The target is a dATP/dGTP diphosphohydrolase MazZ domain-containing protein from Gammaproteobacteria.

Target sequence: MMREDTYPGLEADDFGGMTPIGNTIRDAWAFGLLPEGETCGGWTLRALQRVHEQVVAVWEDCEYDTARLPAEWRAAHERIHMAAIARALELGWKPEERELPPVPKPGGRD

Starting nanobody sequence: DVQLVESGGGSVQAGGSLRLSCAASGRTLSNVVIAWFRQAPGKEREFVVAIVESIGYTSYADSVKGRFTISVDNAKDTVYLQMNSLKPEDTAVYYCAALKLLNTGGEFYNYWGLGTQVTVSS

In silico complex, binder last:
């Protein structure tokens, strides 16, 4: 028998949701799949998986290219995730040090 | 490429002030998270302040609240950190960073300056 596992909510998640589930919830806000500010506290992991599937469908429709998102969604996505990064830094989150990735070209051509 | 160049560091007596600058080249500083970090010898790098000007978000570490003020001059692509009432424990190399999330899944674009030394003597 499986136990029903629940999500504690964005505020209780690591560094305000710097996790795969937290990223899914914020994408769902940006794409209008959840009301902005919904922290999903007490939601089953199955319900969150359904949200994840909707978020993936949006990304698949735009071929994982933010330039192909509707302009309102692209702007919301940037705003929401930038605020999350800043909050996470305040909470002690330490960004991974990486070599800088190549900047993707919009539209994929020179 | 964006390059970040810190300046304004130096030596000062406790109670004094310094203003650090972080100048960008190659890209604007708008629409990114800008942060200052510092690292004292033998310690881990620690958060000082972050700003996201496009949404009016600013957050300071508790240890610097009321003494440090961050500001942005978008016309010059420069971020300033005004440091007042300096204490010996503020002695560190101060780093400017620019952070932008590129896509879902935790990938983000980060740039770091080389740092500027601040030394506060008793």
């Amino acid at each position: 028998m499986m136990r029903e596992d629940t999500y504690p909510g964005l505020e209780a998640d690591d560094f305000g949701g710097m996790t795969p589930i937290g990223n899914t919830i914020r994408d769902a806000w940006a794409f209008g799949l959840l009301p902005e500010g919904e922290t999903c506290g007490g939601w089953t992991l199955r319900a969150l998986q359904r949200v994840h599937e909707q978020v993936v469908a949006v990304w698949e429709d735009c071929e994982y290219d933010t330039a192909r998102l509707p302009a309102e969604w692209r702007a919301a996505h940037e705003r929401i995730h930038m605020a999350a990064i800043a909050r996470a830094l305040e909470l002690g989150w330490k960004p991974e040090e990486r070599e800088l990735p190549p900047v993707p070209k919009p539209g994929g051509r020179d | 490429d964006v390059q970040l160049v810190e300046s304004g560091g130096g030596s000062v007596q406790a109670g004094g002030s310094l203003r650090l600058s972080c100048a960008a080249s190659g890209r604007t500083l708008s629409n990114v998270v800008i942060a200052w970090f510092r690292q004292a010898p033998g310690k881990e790098r620690e958060f000082v302040v972050a700003i996201v000007e496009s949404i009016g978000y600013t957050s300071y570490a508790d240890s610097v609240k009321g003494r440090f003020t961050i500001s942005v001059d978008n016309a010059k692509d420069t971020v300033y950190l005004q440091m007042n009432s300096l204490k010996p424990e503020d002695t560190a190399v101060y780093y400017c960073a620019a952070l932008k999330l590129l896509n879902t899944g935790g990938e983000f674009y980060n740039y770091w300056g080389l740092g500027t030394q601040v030394t506060v003597s008793s």

All structures and binding effects described here are predictions, not measurements.

The first variant makes the changes N31L, I55Y and Y111F (numbered sequentially along the chain), and according to the prediction it binds far worse than the starting nanobody. Originally, binder Ile55 in CDR2 rests against target Arg79 and Ala83, binder Asn31 grazes target Met82, and binder Tyr111 has no stable partner. Tyrosine may be too bulky to replace isoleucine against that helix, but the variant cannot be placed reliably on the target, so the cause is uncertain. The starting nanobody remains the template, the best design so far, on which the next variant is built.

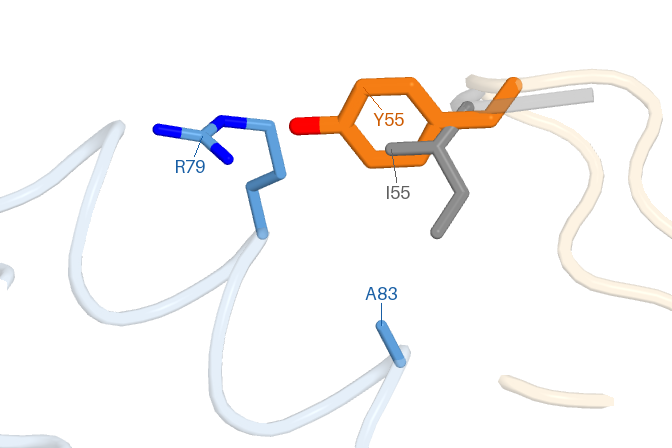
I55Y overlaid on the earlier pose near target Arg79 and Ala83, with the old side chain gray, the new one orange and target residues blue. Only one of the repeated predictions is pictured each time, with dashes for its possible hydrogen bonds; the discussion ignores those that don't recur across predictions.

G106T with N110L, both in CDR3, seems to enhance predicted affinity greatly. Binder Gly106 only brushes target Asn23, whereas threonine supplies a side chain that fits against Asn23 and His81. Binder Asn110 skims target Glu96, Glu97 and Arg98, whereas leucine settles against target Pro95, Glu96 and Glu99. Both changes plausibly turn loose contact into buried surface, though their shares cannot be separated. The nanobody also repositions, and its Tyr57 gives up a hydrogen bond to target Glu90. This variant becomes the template.

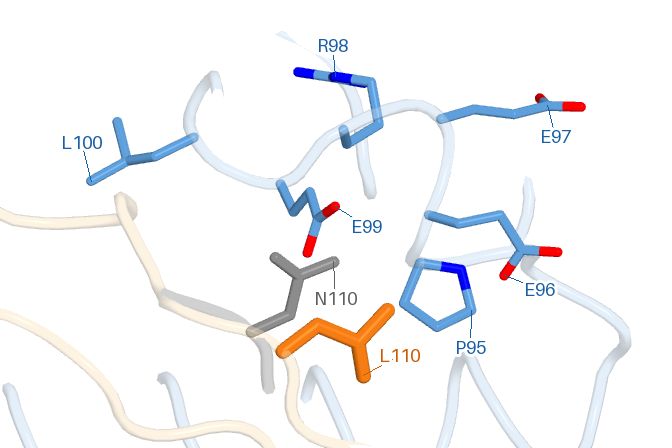
N110L beside the target stretch from Pro95 to Leu100.

L99T and T106I, when placed in the template, shift predicted binding very unfavorably. Binder Leu99 lies against target Pro95, while the smaller, more polar threonine meets target Ile85 instead. Binder Ile106 loses the hold that threonine has on target Asn23 and His81, which suggests that a larger, wholly nonpolar side chain suits this polar patch poorly. Neither change is kept.

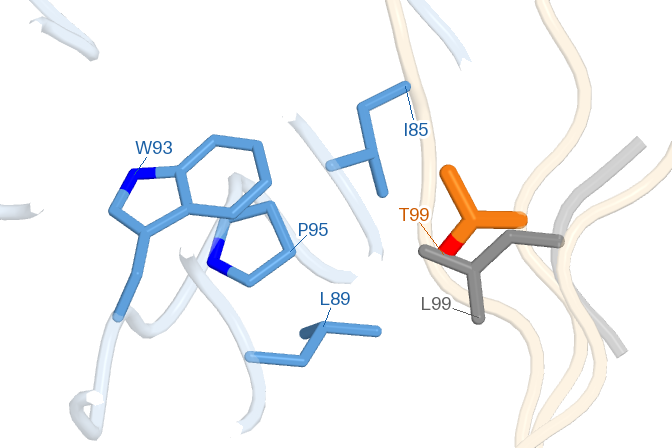
L99T among target Ile85, Leu89, Trp93 and Pro95.

The L99F, T104R variant is predicted to bind worse than the template. Phenylalanine extends the reach of binder position 99 from target Pro95 to Ile85 and Leu89 as well, while binder Arg104, like the threonine before it, only grazes target Tyr64. Elsewhere, binder Phe108 leaves target Pro95 and binder Leu110 leaves target Glu96. Those losses may outweigh the gains, so added contact at one position is no guarantee of a better design.

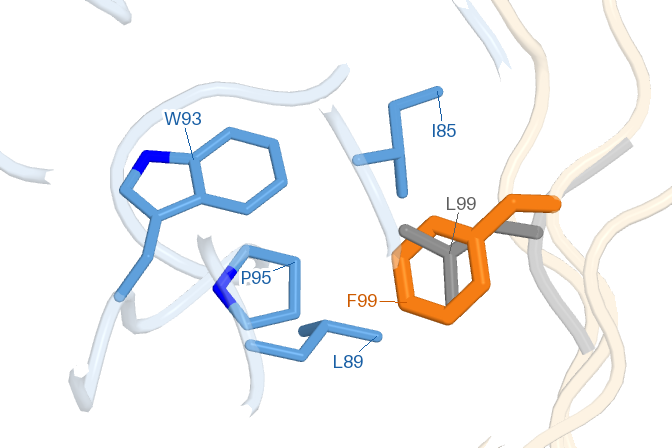
L99F with target Ile85, Leu89, Trp93 and Pro95.

The combination of Y57E, N103E and F108Y seems to diminish predicted affinity sharply. Binder Asn103 hydrogen-bonds to target Thr66 through both backbone and side chain. Glutamate loses these bonds and brings a negative charge close to target Asp65, where repulsion is likely. Binder Glu57 gives up the tyrosine's contact with target Ala86 and hardly reaches Ala83. Binder Tyr108 gains a hydrogen bond to the backbone of target Glu96, apparently too little to compensate.

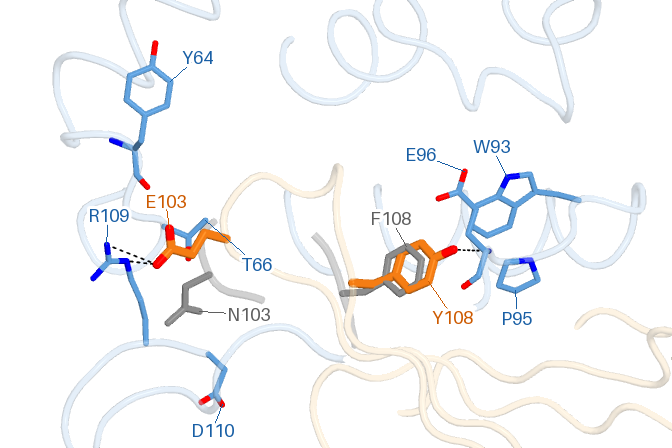
F108Y and N103E with target residues including Tyr64, Thr66, Trp93, Pro95 and Glu96.

Placing L99F, N103E and F108Y in the template shifts computed binding unfavorably. Binder Phe99 again spans target Ile85, Leu89 and Pro95, and binder Tyr108 keeps target Trp93 and Arg98 while trading Pro95 for Leu100. Binder Glu103, however, again sits near target Asp65 without the bonds to Thr66. That charge mismatch is a plausible cause, although it is not tested alone.

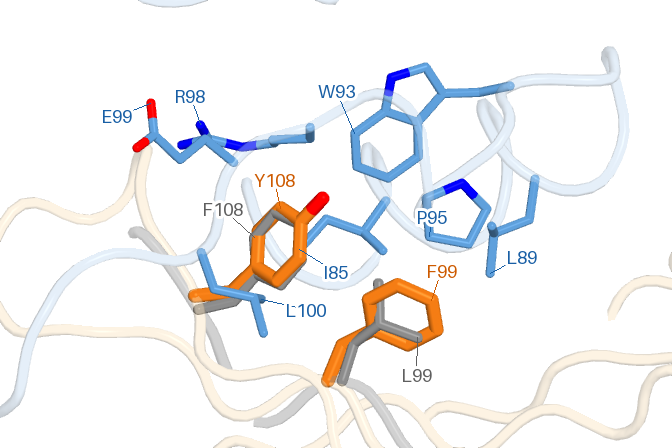
F108Y and L99F with target Ile85, Leu89, Trp93, Pro95 and Arg98 to Leu100.

According to the prediction, the Y57E, L99F, N103E variant binds far worse than the template. Binder Phe99 makes its broader nonpolar contact, but Glu57 loses target Ala86 and binder Glu103 faces the like charge of target Asp65. Among these N103E variants, those that also carry Y57E fare worst, hinting that replacing the ring at binder position 57 with a carboxylate has a cost of its own.

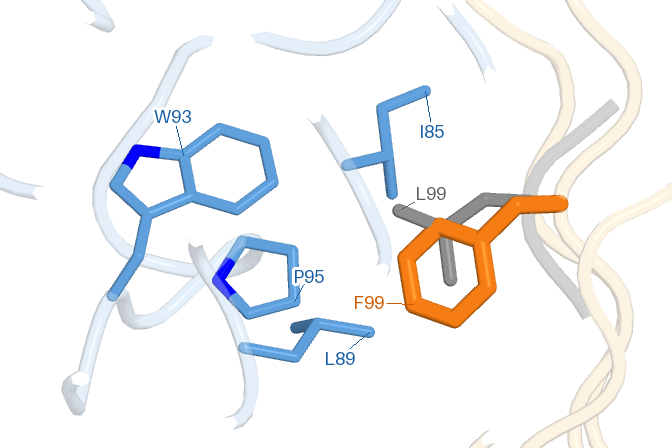
L99F in this variant, beside target Ile85, Leu89, Trp93 and Pro95.

Together, N31S, Y57W and F108V appear to weaken modelled affinity greatly. Binder Ser31 stays as peripheral as the asparagine, and binder Trp57 adds target Arg87 to the Ala86 contact. Binder Val108 keeps target Trp93 and Pro95 but exchanges Arg98 for Ile85. The damage may lie farther away: as the nanobody moves, its Asn103 loses hydrogen bonds to target Thr66 and its Thr106 leaves target His81.

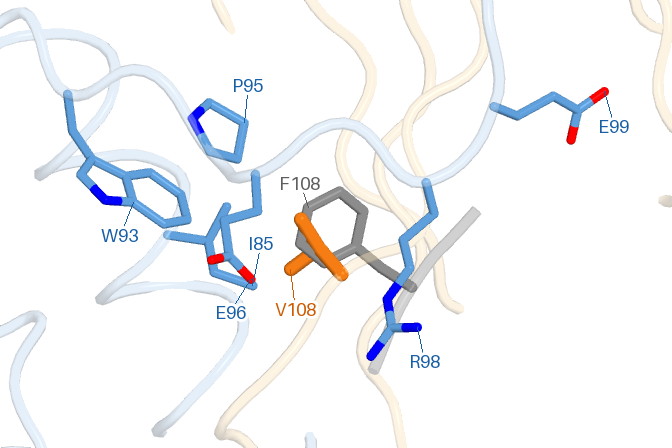
F108V with target Ile85, Trp93, Pro95, Glu96, Arg98 and Glu99.

Y57F and Y109F, introduced into the template, cause a large unfavorable shift in predicted binding. Each removes only a hydroxyl. Binder Phe57 keeps target Ala86 and adds Arg87, while binder Phe109 loses the tyrosine's contact with target Leu100. The binding orientation changes, again loosening binder Asn103 and Thr106, but the contacts do not explain why such small changes have so large an effect.

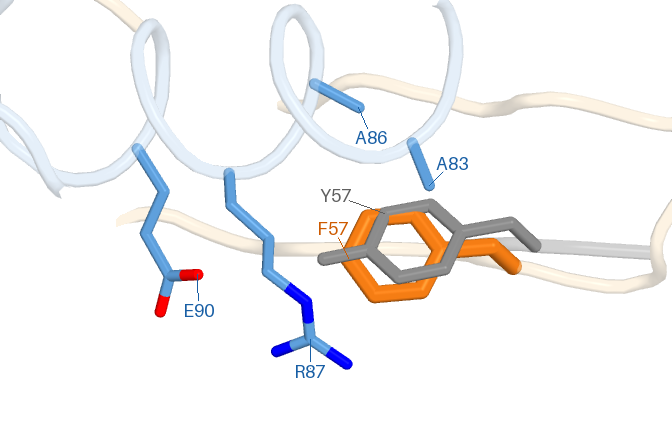
Y57F near target Ala83, Ala86, Arg87 and Glu90.

The Y57I, L99I variant is predicted to bind about as well as the template. Binder Ile57 rests on target Ala83 in place of Ala86, and binder Ile99 adds target Ile85 and Leu89 to Pro95. Meanwhile, binder Val33 and Ala50 both let go of target Ala86. The new side chains still offer nonpolar surface to nonpolar partners, and gains and losses may roughly cancel. The template is unchanged.

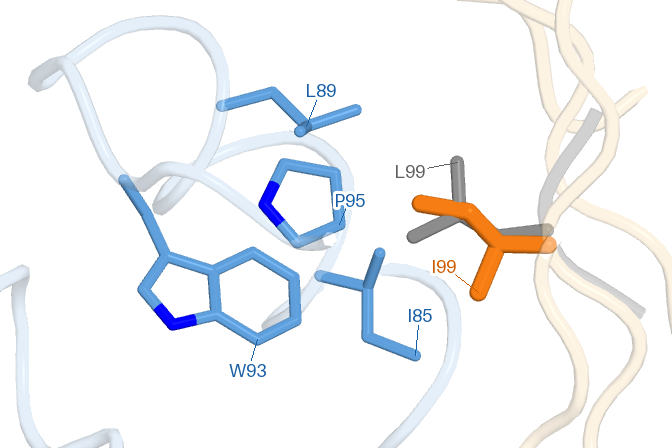
L99I among target Ile85, Leu89, Trp93 and Pro95.

The set S54W, L102R and E107Y seems to lower predicted affinity steeply. Binder Trp54 reaches target Glu78 and Arg79, where serine only brushes Met82. Binder Arg102, however, abandons the leucine's nonpolar contact with target Leu100, and binder position 107 finds no lasting partner before or after. The nanobody also moves and its CDR3 contacts rearrange, so no single change can be blamed.

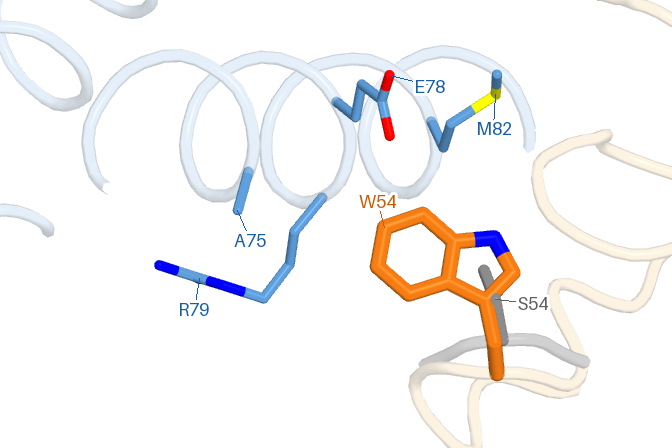
S54W near target Ala75, Glu78, Arg79 and Met82.

T104R, F108Y and Y109E, when placed in the template, shift predicted binding favorably. Binder Arg104 now lies against target Tyr64, a ring that the shorter threonine scarcely reaches. Binder Tyr108 retains target Trp93 and Arg98 but not Pro95, and binder Glu109 releases target Leu100. Elsewhere, binder Leu99 gains target Trp93, and binder Leu101 gains target Glu78 and Met82. Since T104R and F108Y also occur in poorer variants, the benefit may come from Y109E or from how the loop settles with the whole combination. All three changes enter the template.

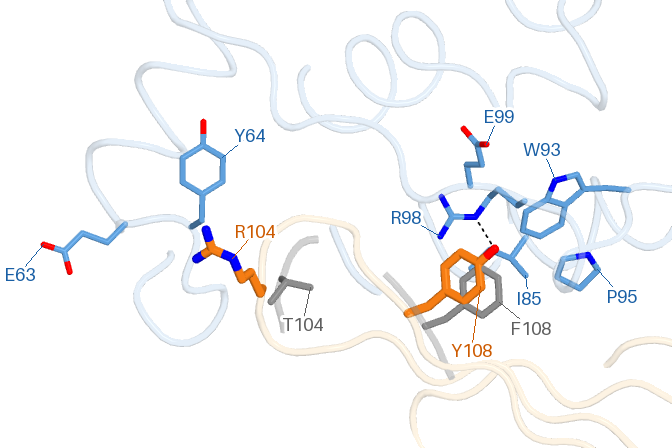
F108Y and T104R with target residues including Glu63, Tyr64, Trp93, Pro95 and Arg98.

L99F with E107G seems to enhance predicted affinity. Binder Phe99 keeps the leucine's contacts with target Ile85, Trp93 and Pro95 and adds Leu89, covering more of this hydrophobic patch. Binder position 107 stays out of steady contact, but glycine removes a charge and frees the backbone, which may help the loop accommodate the ring. The gain comes even though binder Asn103 loses its side-chain bond to target Thr66 and binder Arg104 slips off target Tyr64. Given the earlier L99F variants, the value of phenylalanine probably depends on its neighbors. Both changes are carried forward.

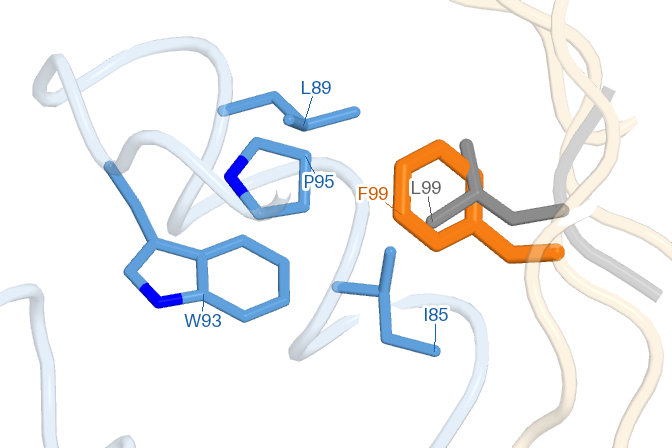
L99F surrounded by target Ile85, Leu89, Trp93 and Pro95.

According to the prediction, the F99Y, R104P, Y111W variant binds far worse than the new template. Binder Tyr99 retains only target Leu89 from the hydrophobic patch, perhaps because its hydroxyl is costly to bury there. Binder Pro104 meets target Trp59 and Tyr64, but it loses the arginine's hydrogen bond to the backbone of target Glu63 and restricts the loop's shape. Binder Trp111, like the tyrosine, makes no consistent contact.

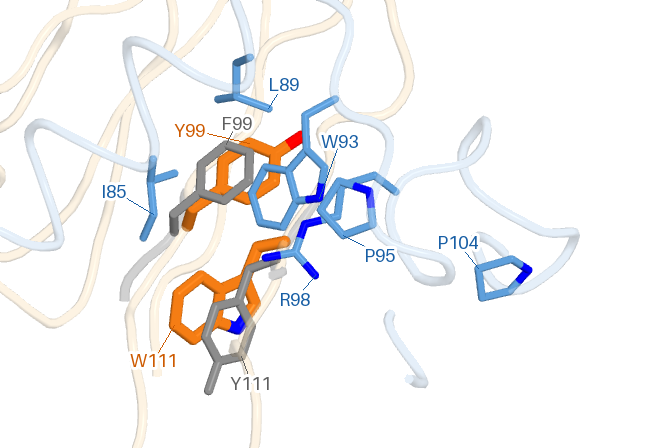
F99Y and Y111W with target Ile85, Leu89, Trp93, Pro95, Arg98 and Pro104.

L101F with L102M appears to reduce computed affinity greatly. Binder Leu101 sits against target Glu78 and Met82, whereas phenylalanine lies farther along the helix, on His81, Met82 and Ile85. Binder Met102 only skims target Thr66, as leucine does. The ring may disturb binder Thr106, which also uses target His81 and now loses its packing against Asn23, but the contacts do not clearly account for the size of the drop.

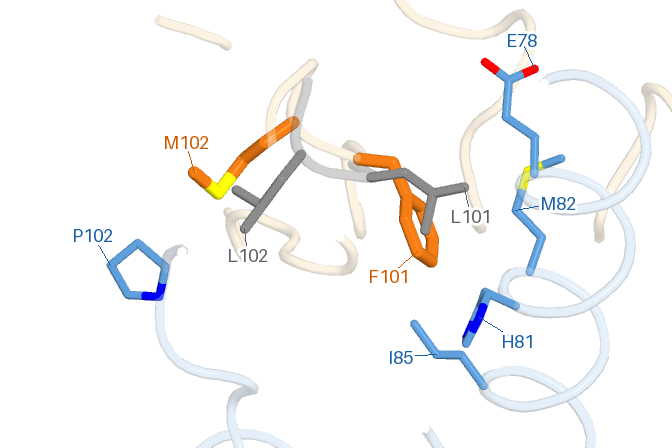
L101F and L102M with target Glu78, His81, Met82, Ile85 and Pro102.

F99D, L101T and E109T, when placed in the template, shift predicted binding very unfavorably. No dependable bound arrangement emerges, so only the old contacts offer clues. Aspartate puts a charge where binder Phe99 occupies the hydrophobic patch, and threonine shortens the side chain with which binder Leu101 reaches target Glu78 and Met82. These look more damaging than replacing binder Glu109, which has no stable partner.

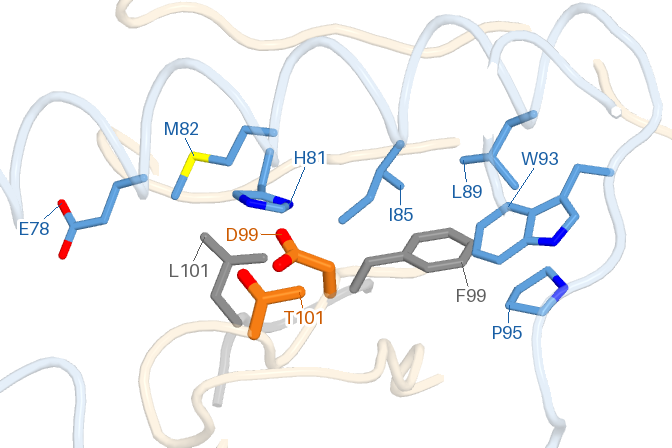
F99D and L101T with target Glu78, His81, Met82, Ile85, Leu89, Trp93 and Pro95.

The Y57E, T106L variant is predicted to bind far worse than the template. Binder Thr106 nestles against target Asn23 and His81 and hydrogen-bonds to Asp27 and His77. Leucine has no hydroxyl and keeps only Asn23, and neighboring binder Gly105 loses its backbone bond to target Tyr64. Binder Glu57 once more loses target Ala86. Both changes echo earlier poor variants, and either could be responsible.

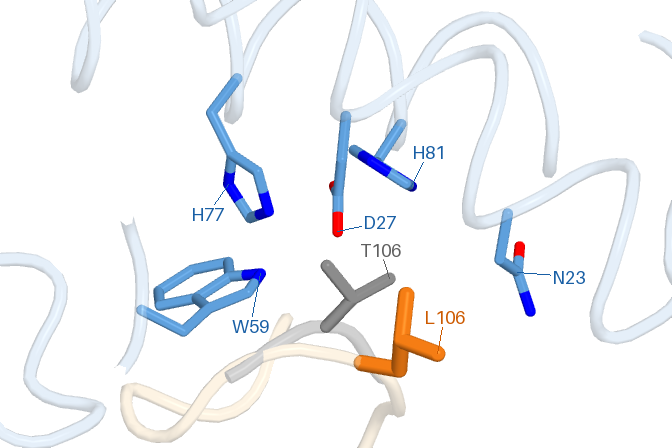
T106L with target Asn23, Asp27, Trp59, His77 and His81.

The best design overall carries L99F, T104R, G106T, E107G, F108Y, Y109E and N110L, all in CDR3. It is predicted to bind far better than the starting nanobody, and its interface is modelled with confidence.

Final sequence: DVQLVESGGGSVQAGGSLRLSCAASGRTLSNVVIAWFRQAPGKEREFVVAIVESIGYTSYADSVKGRFTISVDNAKDTVYLQMNSLKPEDTAVYYCAAFKLLNRGTGYELYWGLGTQVTVSS

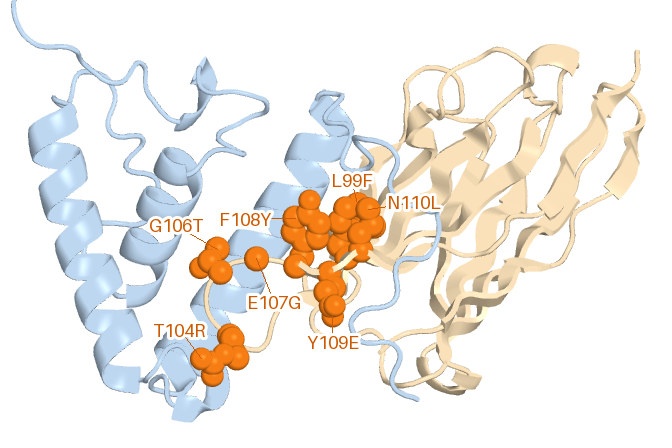
The whole final complex, with the target pale blue, the binder pale orange and side chains that differ from the start as orange spheres.

The predictions favor a binder that covers the target's hydrophobic patch of Ile85, Leu89, Trp93 and Pro95. Binder Phe99 sits at its center, supported by an aromatic ring at 108, leucine at 110, and framework Phe37 and Phe47. Binder Val33, Val52, Ile55, Tyr57 and Leu101 continue this largely nonpolar surface along the target helix from Glu78 to Ala86. Binder Glu44 adds a salt bridge to target Lys94, and binder Ser59 a hydrogen bond to target Glu90.

On the polar side of the site, the predictions favor a close hydrogen-bonded fit. Binder Asn103, Arg104 and Gly105 follow the target loop from Glu63 to Thr66, and the small, hydroxyl-bearing binder Thr106 sits among target Asn23, Asp27, His77 and His81.

They disfavor glutamate at binder position 57 or 103, polar or charged side chains at 99, larger aliphatic ones at 106, and phenylalanine or threonine at 101. Because every variant combines changes, these preferences are inferences, and each new contact is best weighed against what the rest of CDR3 gives up to make it.